The target is the DUF1579 domain-containing protein from Hyphomonas.

Target sequence: MITRLLGTYTGTGTWFEDSGRTCRYVISQTITRTPDGFRFAFHHTFENDDPEVDAVFDMVWSTGPLFLLKAGGTELGRGYVLDGFCHYTVELPGNLVEVSCLKTETGLKVWGSASRNKAGHAIAWTETLTG

Starting nanobody, numbered sequentially along the chain: DVQLVESGGGLVQPGGSLRLSCAASESFSDYDLMAWYRQGPGEQRELVAVIRDEDNAKYADSVKGRFTISRDNAKNMVYLLMSNLRPEDTAVYYCNRFFRPPWGQGTQVTVSS

In silico complex, binder last:
């Protein structure tokens, strides 16, 4: 279930804003097992000098393939893992983030969206990770 | 780069209250998410609260009902009002935009009898 996704990954992504703007970024990411579930930790560095992102999400198993998503002690979303595929939401104040992640032969393929970024625009992204 | 300076920490008795302040060097947009984090001795930094505006905030389960995050964009300030403090609230508290480095020096809160 989660075992296929565990690992250390590096790669790149591109985000696309509804304004037509885009930006490429570099990614490092780990997915590790925890006693109650698994942990996503990632770092993004952007080509347009936007501030870096450092994030840690703890996913806690609930029922079957389902999990709750927490950042530190704060429940922010939920998702599921099925057969090398993970989908989750992050419900931030006034902003819904959705992410899908698929294990490939060489790493991960990731795509996602957010209803509103810090400039008030909808945004989507794709990422290709090796690991 | 936005500079963020935390203040208002100190030594307090269990059950006491403190108000933390975060001063930013630049204004924030109405869509920026601002957050307070904390890091106890030997622990990972954890998210305590995150806010967009007074009607849109989320809290860690451990602080719900005791802590209140607020912001004043006209003054470039973010606040954390902490009530009914417990020894486990002892930590260095940091203010930042949601998951954005760099981190400031933080402000120490120590809850001890």
């Amino acid at each position: 279930m989660i075992t296929r996704l565990l690992g250390t990954y590096t790669g790149t992504g591109t985000w696309f804003e509804d304004s037509g703007r885009t930006c490429r970024y570099v990614i490092s990411q780990t997915i590790t097992r925890t006693p109650d579930g698994f942990r996503f930790a990632f770092h993004h560095t952007f080509e347009n000098d936007d501030p870096e992102v450092d994030a840690v999400f703890d996913m806690v198993w609930s029922t079957g393939p389902l999990f709750l998503l927490k950042a530190g002690g704060t429940e922010l979303g939920r998702g599921y893992v099925l057969d090398g595929f993970c989908h989750y939401t992050v419900e931030l104040p006034g902003n819904l983030v959705e992410v899908s992640c698929l294990k490939t032969e060489t790493g991960l393929k990731v795509w996602g969206s957010a209803s509103r970024n810090k400039a008030g625009h909808a945004i989507a992204w794709t990422e290709t990770l090796t690991g | 780069d936005v500079q963020l300076v935390e203040s208002g920490g100190g030594l307090v008795q269990p059950g006491g209250s403190l108000r933390l302040s975060c001063a930013a060097s630049e204004s924030f947009s109405d869509y920026d998410l601002m957050a307070w984090y904390r890091q106890g001795p030997g622990e990972q930094r954890e998210l305590v609260a995150v806010i967009r505006d007074e009607d849109n905030a989320k809290y860690a389960d451990s602080v719900k009902g005791r802590f209140t995050i607020s912001r004043d964009n006209a003054k470039n300030m973010v606040y954390l009002l902490m009530s009914n403090l417990r020894p486990e609230d002892t930590a260095v508290y940091y203010c930042n935009r949601f998951f954005r480095p760099p981190w400031g020096q933080g402000t120490q809160v120590t809850v001890s009898s």

All structures and shifts in binding described here are computed, and none has been checked by experiment.

## Variant 1: position 100

Changing the binder's R to E at position 100, in CDR3, leaves predicted binding about the same. Both residues rest against target P51. A hydrogen bond to that proline's backbone gives way to a salt bridge with target K118, apparently an even trade. The starting design remains the template, the best design so far.

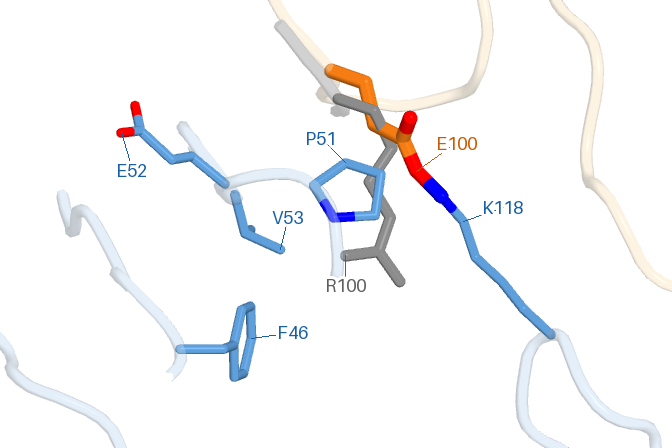
R (gray) to E (orange) at position 100, with target P51, E52 and K118 in blue. The close-ups each come from a single predicted structure, whose polar contacts are dashed; some don't hold up in repeat predictions, and the text doesn't count them.

## Variant 2: positions 56 and 100

With N to I at position 56 (CDR2) and R to M at position 100, predicted binding is weaker. The original residues touch target P93 and P51, respectively. Both replacements remove polar groups, but the variant cannot be placed reliably on the target, so the cause is unclear.

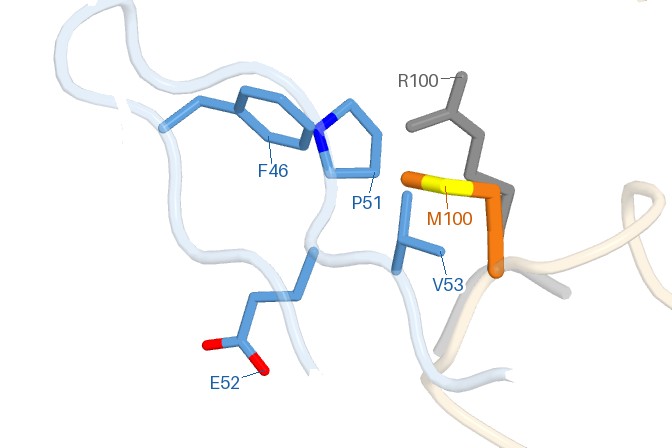
R to M at position 100, overlaid on the template's pose near target P51 and V53.

## Variant 3: positions 31 and 98

Y to E at position 31 (CDR1) and F to Y at position 98 (CDR3) make predicted binding much weaker. In the template, Y31 meets target R116 and G120, and F98 lies against target L76 and L92. A hydroxyl may be costly to bury among leucines, though no dependable model shows the new contacts.

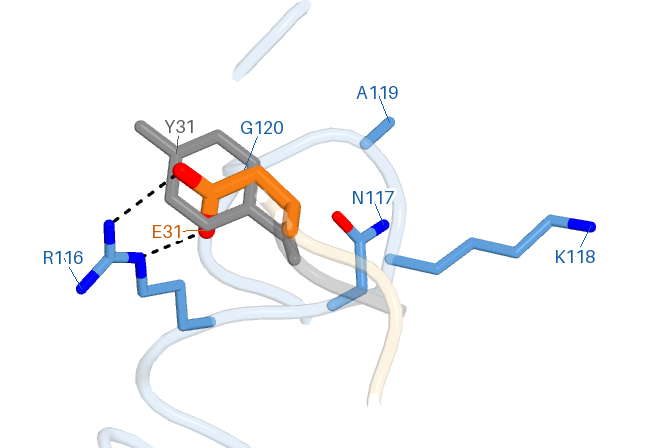
Y to E at position 31, with target residues R116 through G120.

## Variant 4: positions 33 and 98

Pairing L to M at position 33 (CDR1) with F to Y at position 98 also gives much weaker predicted binding. Binder L33 normally touches target L92 and P93, and the new arrangement is uncertain. Suspicion falls on the tyrosine shared with variant 3, although it is not tested alone.

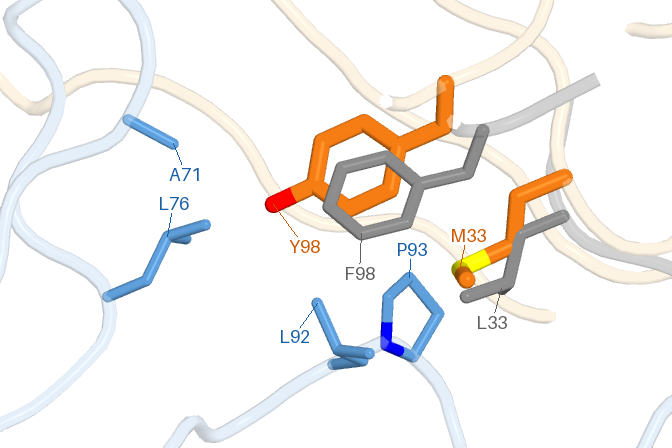
L to M at position 33 and F to Y at position 98, with target L76, L92 and P93.

## Variant 5: positions 33 and 52

After L to M at position 33 and R to L at position 52 (CDR2), predicted binding is essentially unchanged. Methionine keeps the contacts with target L92 and P93, further implicating the tyrosine in variant 4. The new leucine still touches target P93 but lacks arginine's hydrogen bond to the target G94 backbone. Neither change is kept.

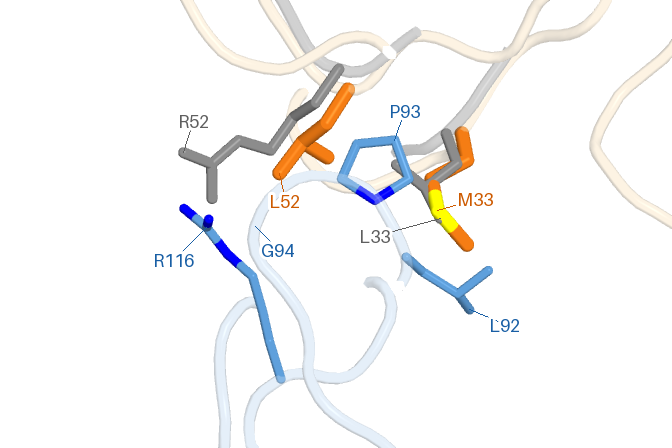
R to L at position 52 and L to M at position 33, with target L92, P93 and G94.

## Variant 6: position 101

P to I at position 101, in CDR3, makes predicted binding much stronger. Proline only leans on target D54. Isoleucine keeps that contact, adds packing against target E52, and forms a backbone-to-backbone hydrogen bond with it. Proline has no amide hydrogen to donate, so replacing it plausibly extends the backbone pairing already present between binder F99 and target D54. Binder R52 also gains a hydrogen bond to target N95. This variant becomes the template.

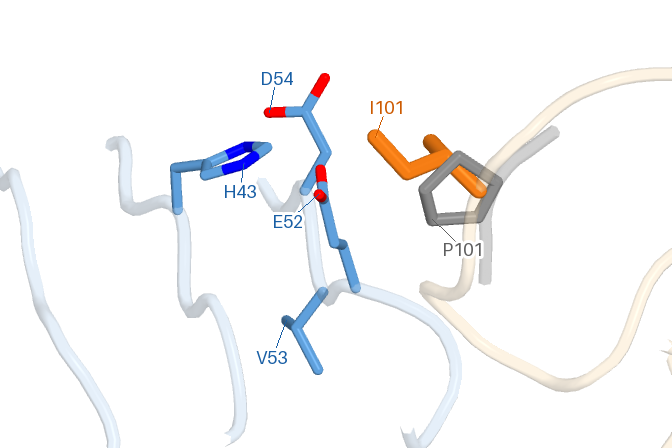
P to I at position 101, with target E52, V53 and D54.

## Variant 7: positions 32 and 59

D to A at position 32 (CDR1) and Y to N at position 59 (CDR2) have little effect on predicted binding. Before and after, position 32 makes no lasting contact and position 59 only grazes target T74, which probably explains the tolerance. The template stands.

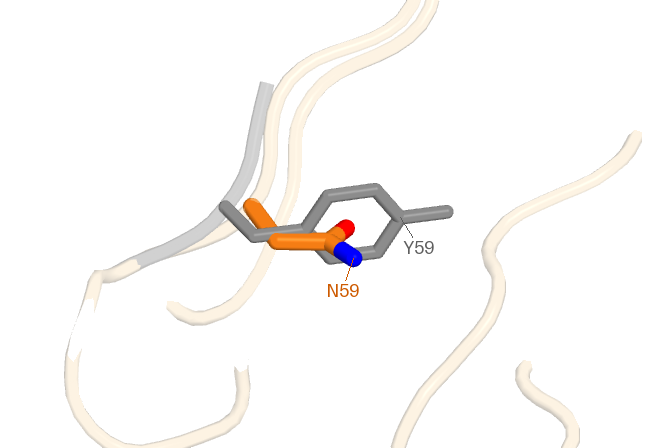
Y to N at position 59, with no target residue near enough to draw.

## Variant 8: position 31

With Y to G at position 31, predicted binding holds level. Tyrosine lies against target A119 in this template, whereas glycine hardly reaches it. The ring therefore seems to contribute little, and the change is not adopted.

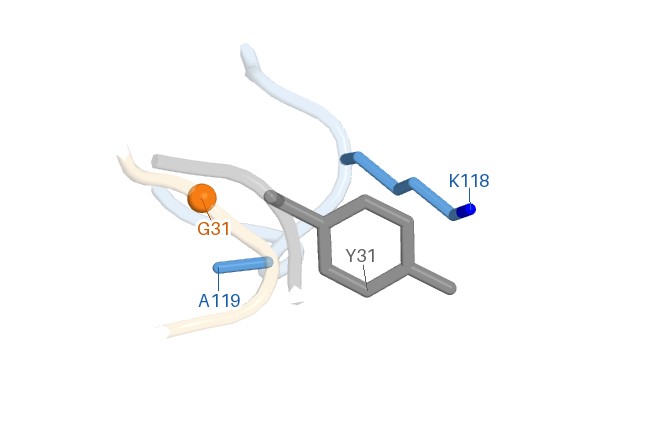
Y to G at position 31, with target K118 and A119.

## Variant 9: positions 31 and 56

Y to F at position 31 and N to S at position 56 weaken predicted binding. Phenylalanine loses touch with target A119, and the shorter serine only skims target P93. Binder R52 also loses its hydrogen bonds to target P93 and N95. Since the ring at position 31 seems dispensable, disturbance of CDR2 is the likelier cause.

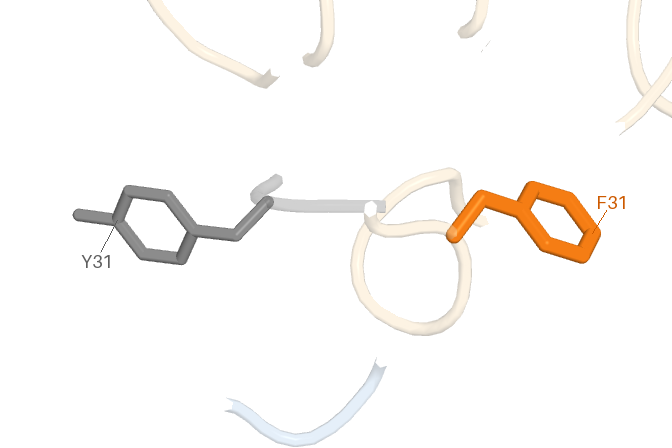
Y to F at position 31, with the old binder overlaid on the new pose and no target residue in drawing range.

## Variant 10: positions 31 and 50

Combining Y to N at position 31 with V to I at position 50 (CDR2) yields stronger predicted binding. Asparagine exchanges contact with target A119 for a hydrogen bond to target N117 and contact with G120. Isoleucine, one carbon larger than valine, still touches target P93 and now reaches L76, probably filling the nonpolar patch better. Either change could be responsible, and both enter the template.

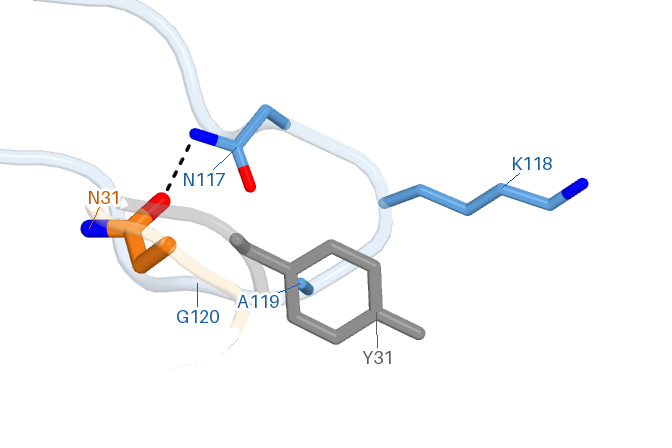
Y to N at position 31, with target N117, A119 and G120.

## Variant 11: positions 58 and 101

When K to Y at position 58 (CDR2) accompanies I to H at position 101, predicted binding is much weaker. Tyrosine lies along target E91, L92 and P93 but loses lysine's salt bridge to E91 and hydrogen bond to its backbone. Histidine hydrogen-bonds to target D54 while giving up both packing and backbone pairing with E52. The new contacts apparently cannot replace the old.

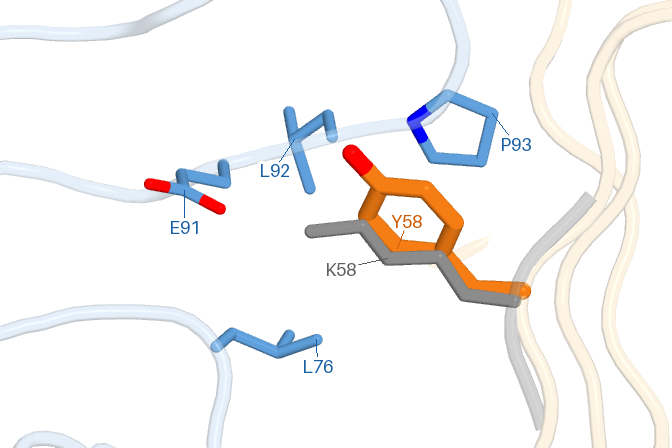
K to Y at position 58, with target E91, L92 and P93.

## Variant 12: positions 29 and 98

S to E at position 29 (CDR1) and F to L at position 98 strengthen predicted binding. Position 29 has no stable contact in either form. Leucine retains target L92 but no longer reaches target L76, which binder K58 now touches, and binder N31 loses its bond to target N117. These contacts do not readily explain the gain. Both changes join the template.

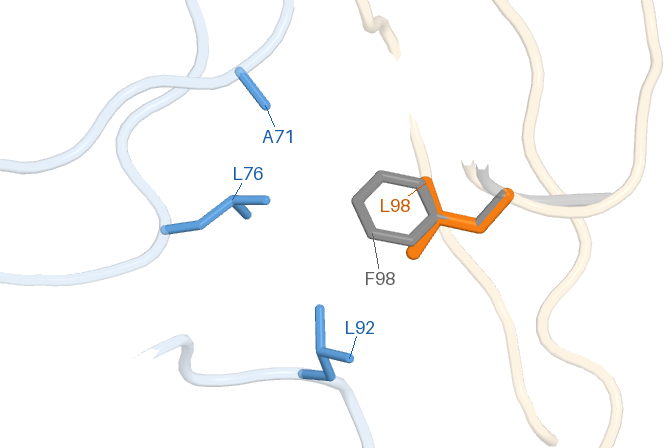
F to L at position 98, with target A71, L76 and L92.

## Variant 13: position 31

N to D at position 31 makes no appreciable difference to predicted binding. Both residues merely brush target N117 and A119, and aspartate approaches target R116 without forming a salt bridge. The template keeps asparagine.

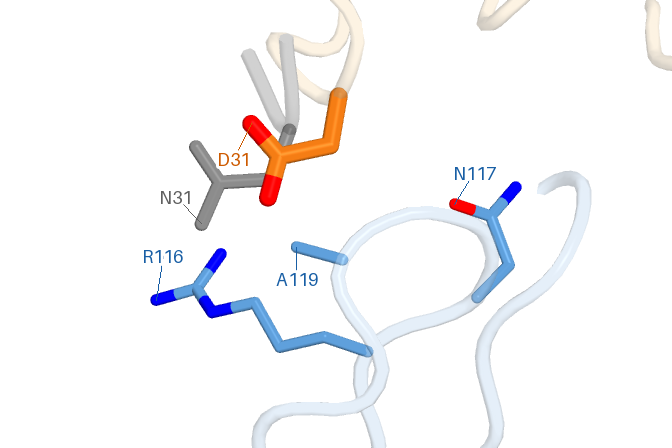
N to D at position 31, with target R116, N117 and A119.

## Variant 14: positions 52 and 97

With R to Y at position 52 and R to V at position 97 (CDR3), predicted binding is weaker. Tyrosine rests on target P93 and R116 but lacks arginine's hydrogen bonds to target N95 and the P93 backbone. Valine loses a faint contact with target P51. The lost bonds are a plausible cause, though position 97 may contribute.

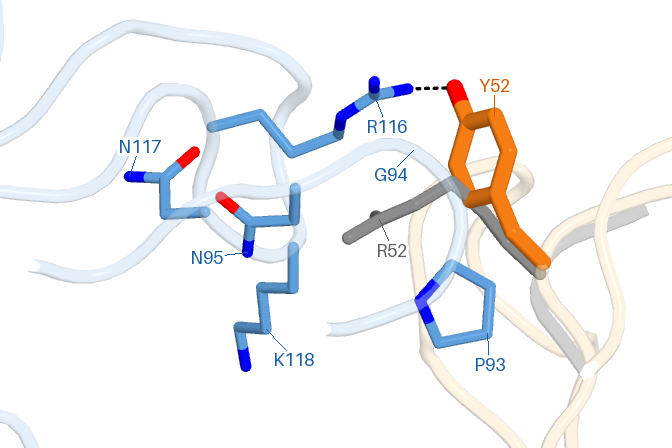
R to Y at position 52, with target P93, N95 and R116.

## Variant 15: positions 99 and 100

F to S at position 99 and R to S at position 100, both in CDR3, give much weaker predicted binding. Binder S99 preserves the backbone bond with target D54 but loses the ring's packing against target A55, F57 and A71. Binder S100 loses the hydrogen bond to target P51 and contact with V53, and binder I101 no longer pairs with target E52. Large side chains may thus help hold this backbone in place.

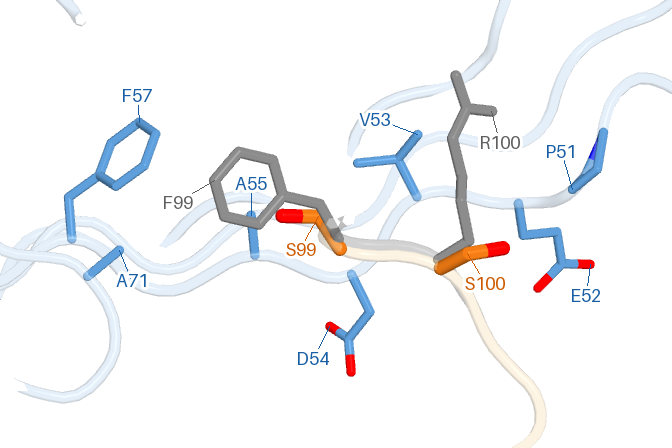
F to S at position 99 and R to S at position 100, with target P51, D54, A55, F57 and A71.

## Variant 16: positions 50 and 97

I to V at position 50, together with R to A at position 97, weakens predicted binding. Valine touches target P93 but falls short of L76, mirroring variant 10. Alanine loses the glancing contact with target P51. Because variant 14 also removes binder R97, an indirect role for this arginine remains possible.

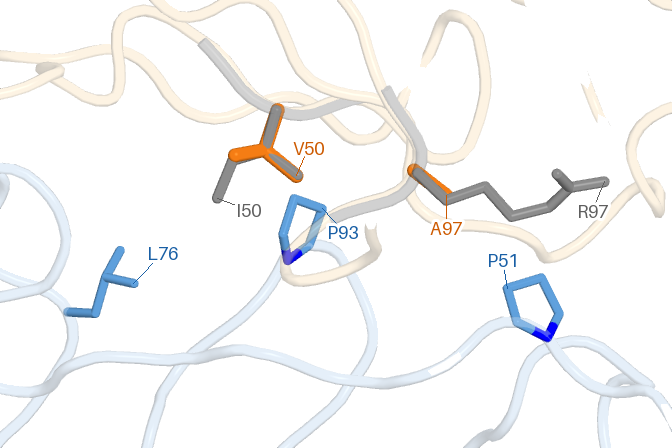
I to V at position 50 and R to A at position 97, with target P51, L76 and P93.

## Variant 17: positions 50 and 52

After I to R at position 50 and R to A at position 52, predicted binding is much weaker. No trustworthy bound structure emerges. Arginine would presumably bring a bulky charge against target L76 and P93, where isoleucine sits, and alanine's side chain cannot supply the hydrogen bonds to target P93 and N95.

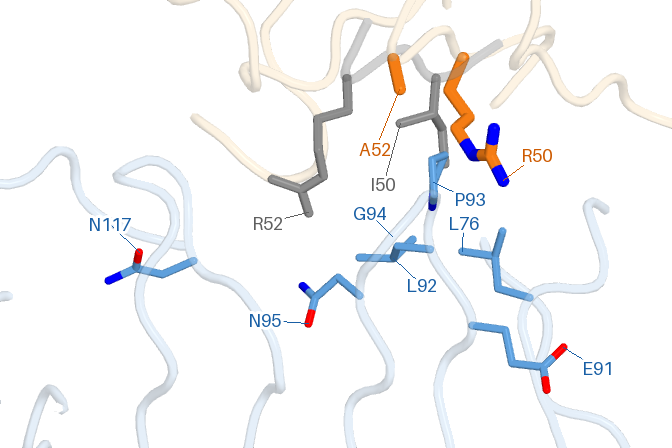
I to R at position 50 and R to A at position 52, with target L76, P93 and N95.

## The resulting design

Variant 12 is the best overall, with much stronger predicted binding than the start. It carries S to E at position 29, Y to N at position 31, V to I at position 50, F to L at position 98 and P to I at position 101.

Final sequence: DVQLVESGGGLVQPGGSLRLSCAASESFEDNDLMAWYRQGPGEQRELVAIIRDEDNAKYADSVKGRFTISRDNAKNMVYLLMSNLRPEDTAVYYCNRLFRIPWGQGTQVTVSS

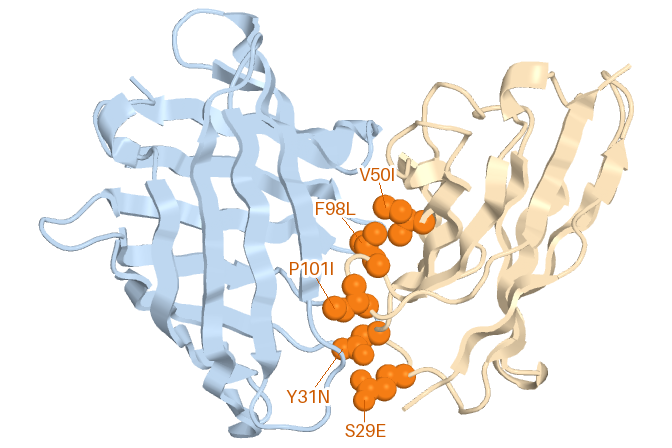
The final complex, with the target pale blue, the binder pale orange and the changed side chains as orange spheres.

The predictions favor a CDR3 whose backbone pairs with target E52 and D54. Isoleucine at binder position 101 has the clearest support, since it is introduced alone. Beside it, F99 supplies a large nonpolar ring, while position 100 accepts arginine or, in the starting design, glutamate.

They also favor covering target L76, L92 and P93 with nonpolar binder residues L33, I50 and L98. Around these, binder R52 and K58 donate hydrogen bonds, N56 touches target P93, and framework L47 meets target A71, G72 and T74. Binder position 31 tolerates several substitutions.

The binder changes to avoid, all inferred from paired changes, are tyrosine at 98 or 58, histidine at 101, serines at 99 and 100, arginine at 50, and replacement of N56 or R97. On firmer evidence, the predictions disfavor proline at 101, where the backbone appears to need a hydrogen bond donor.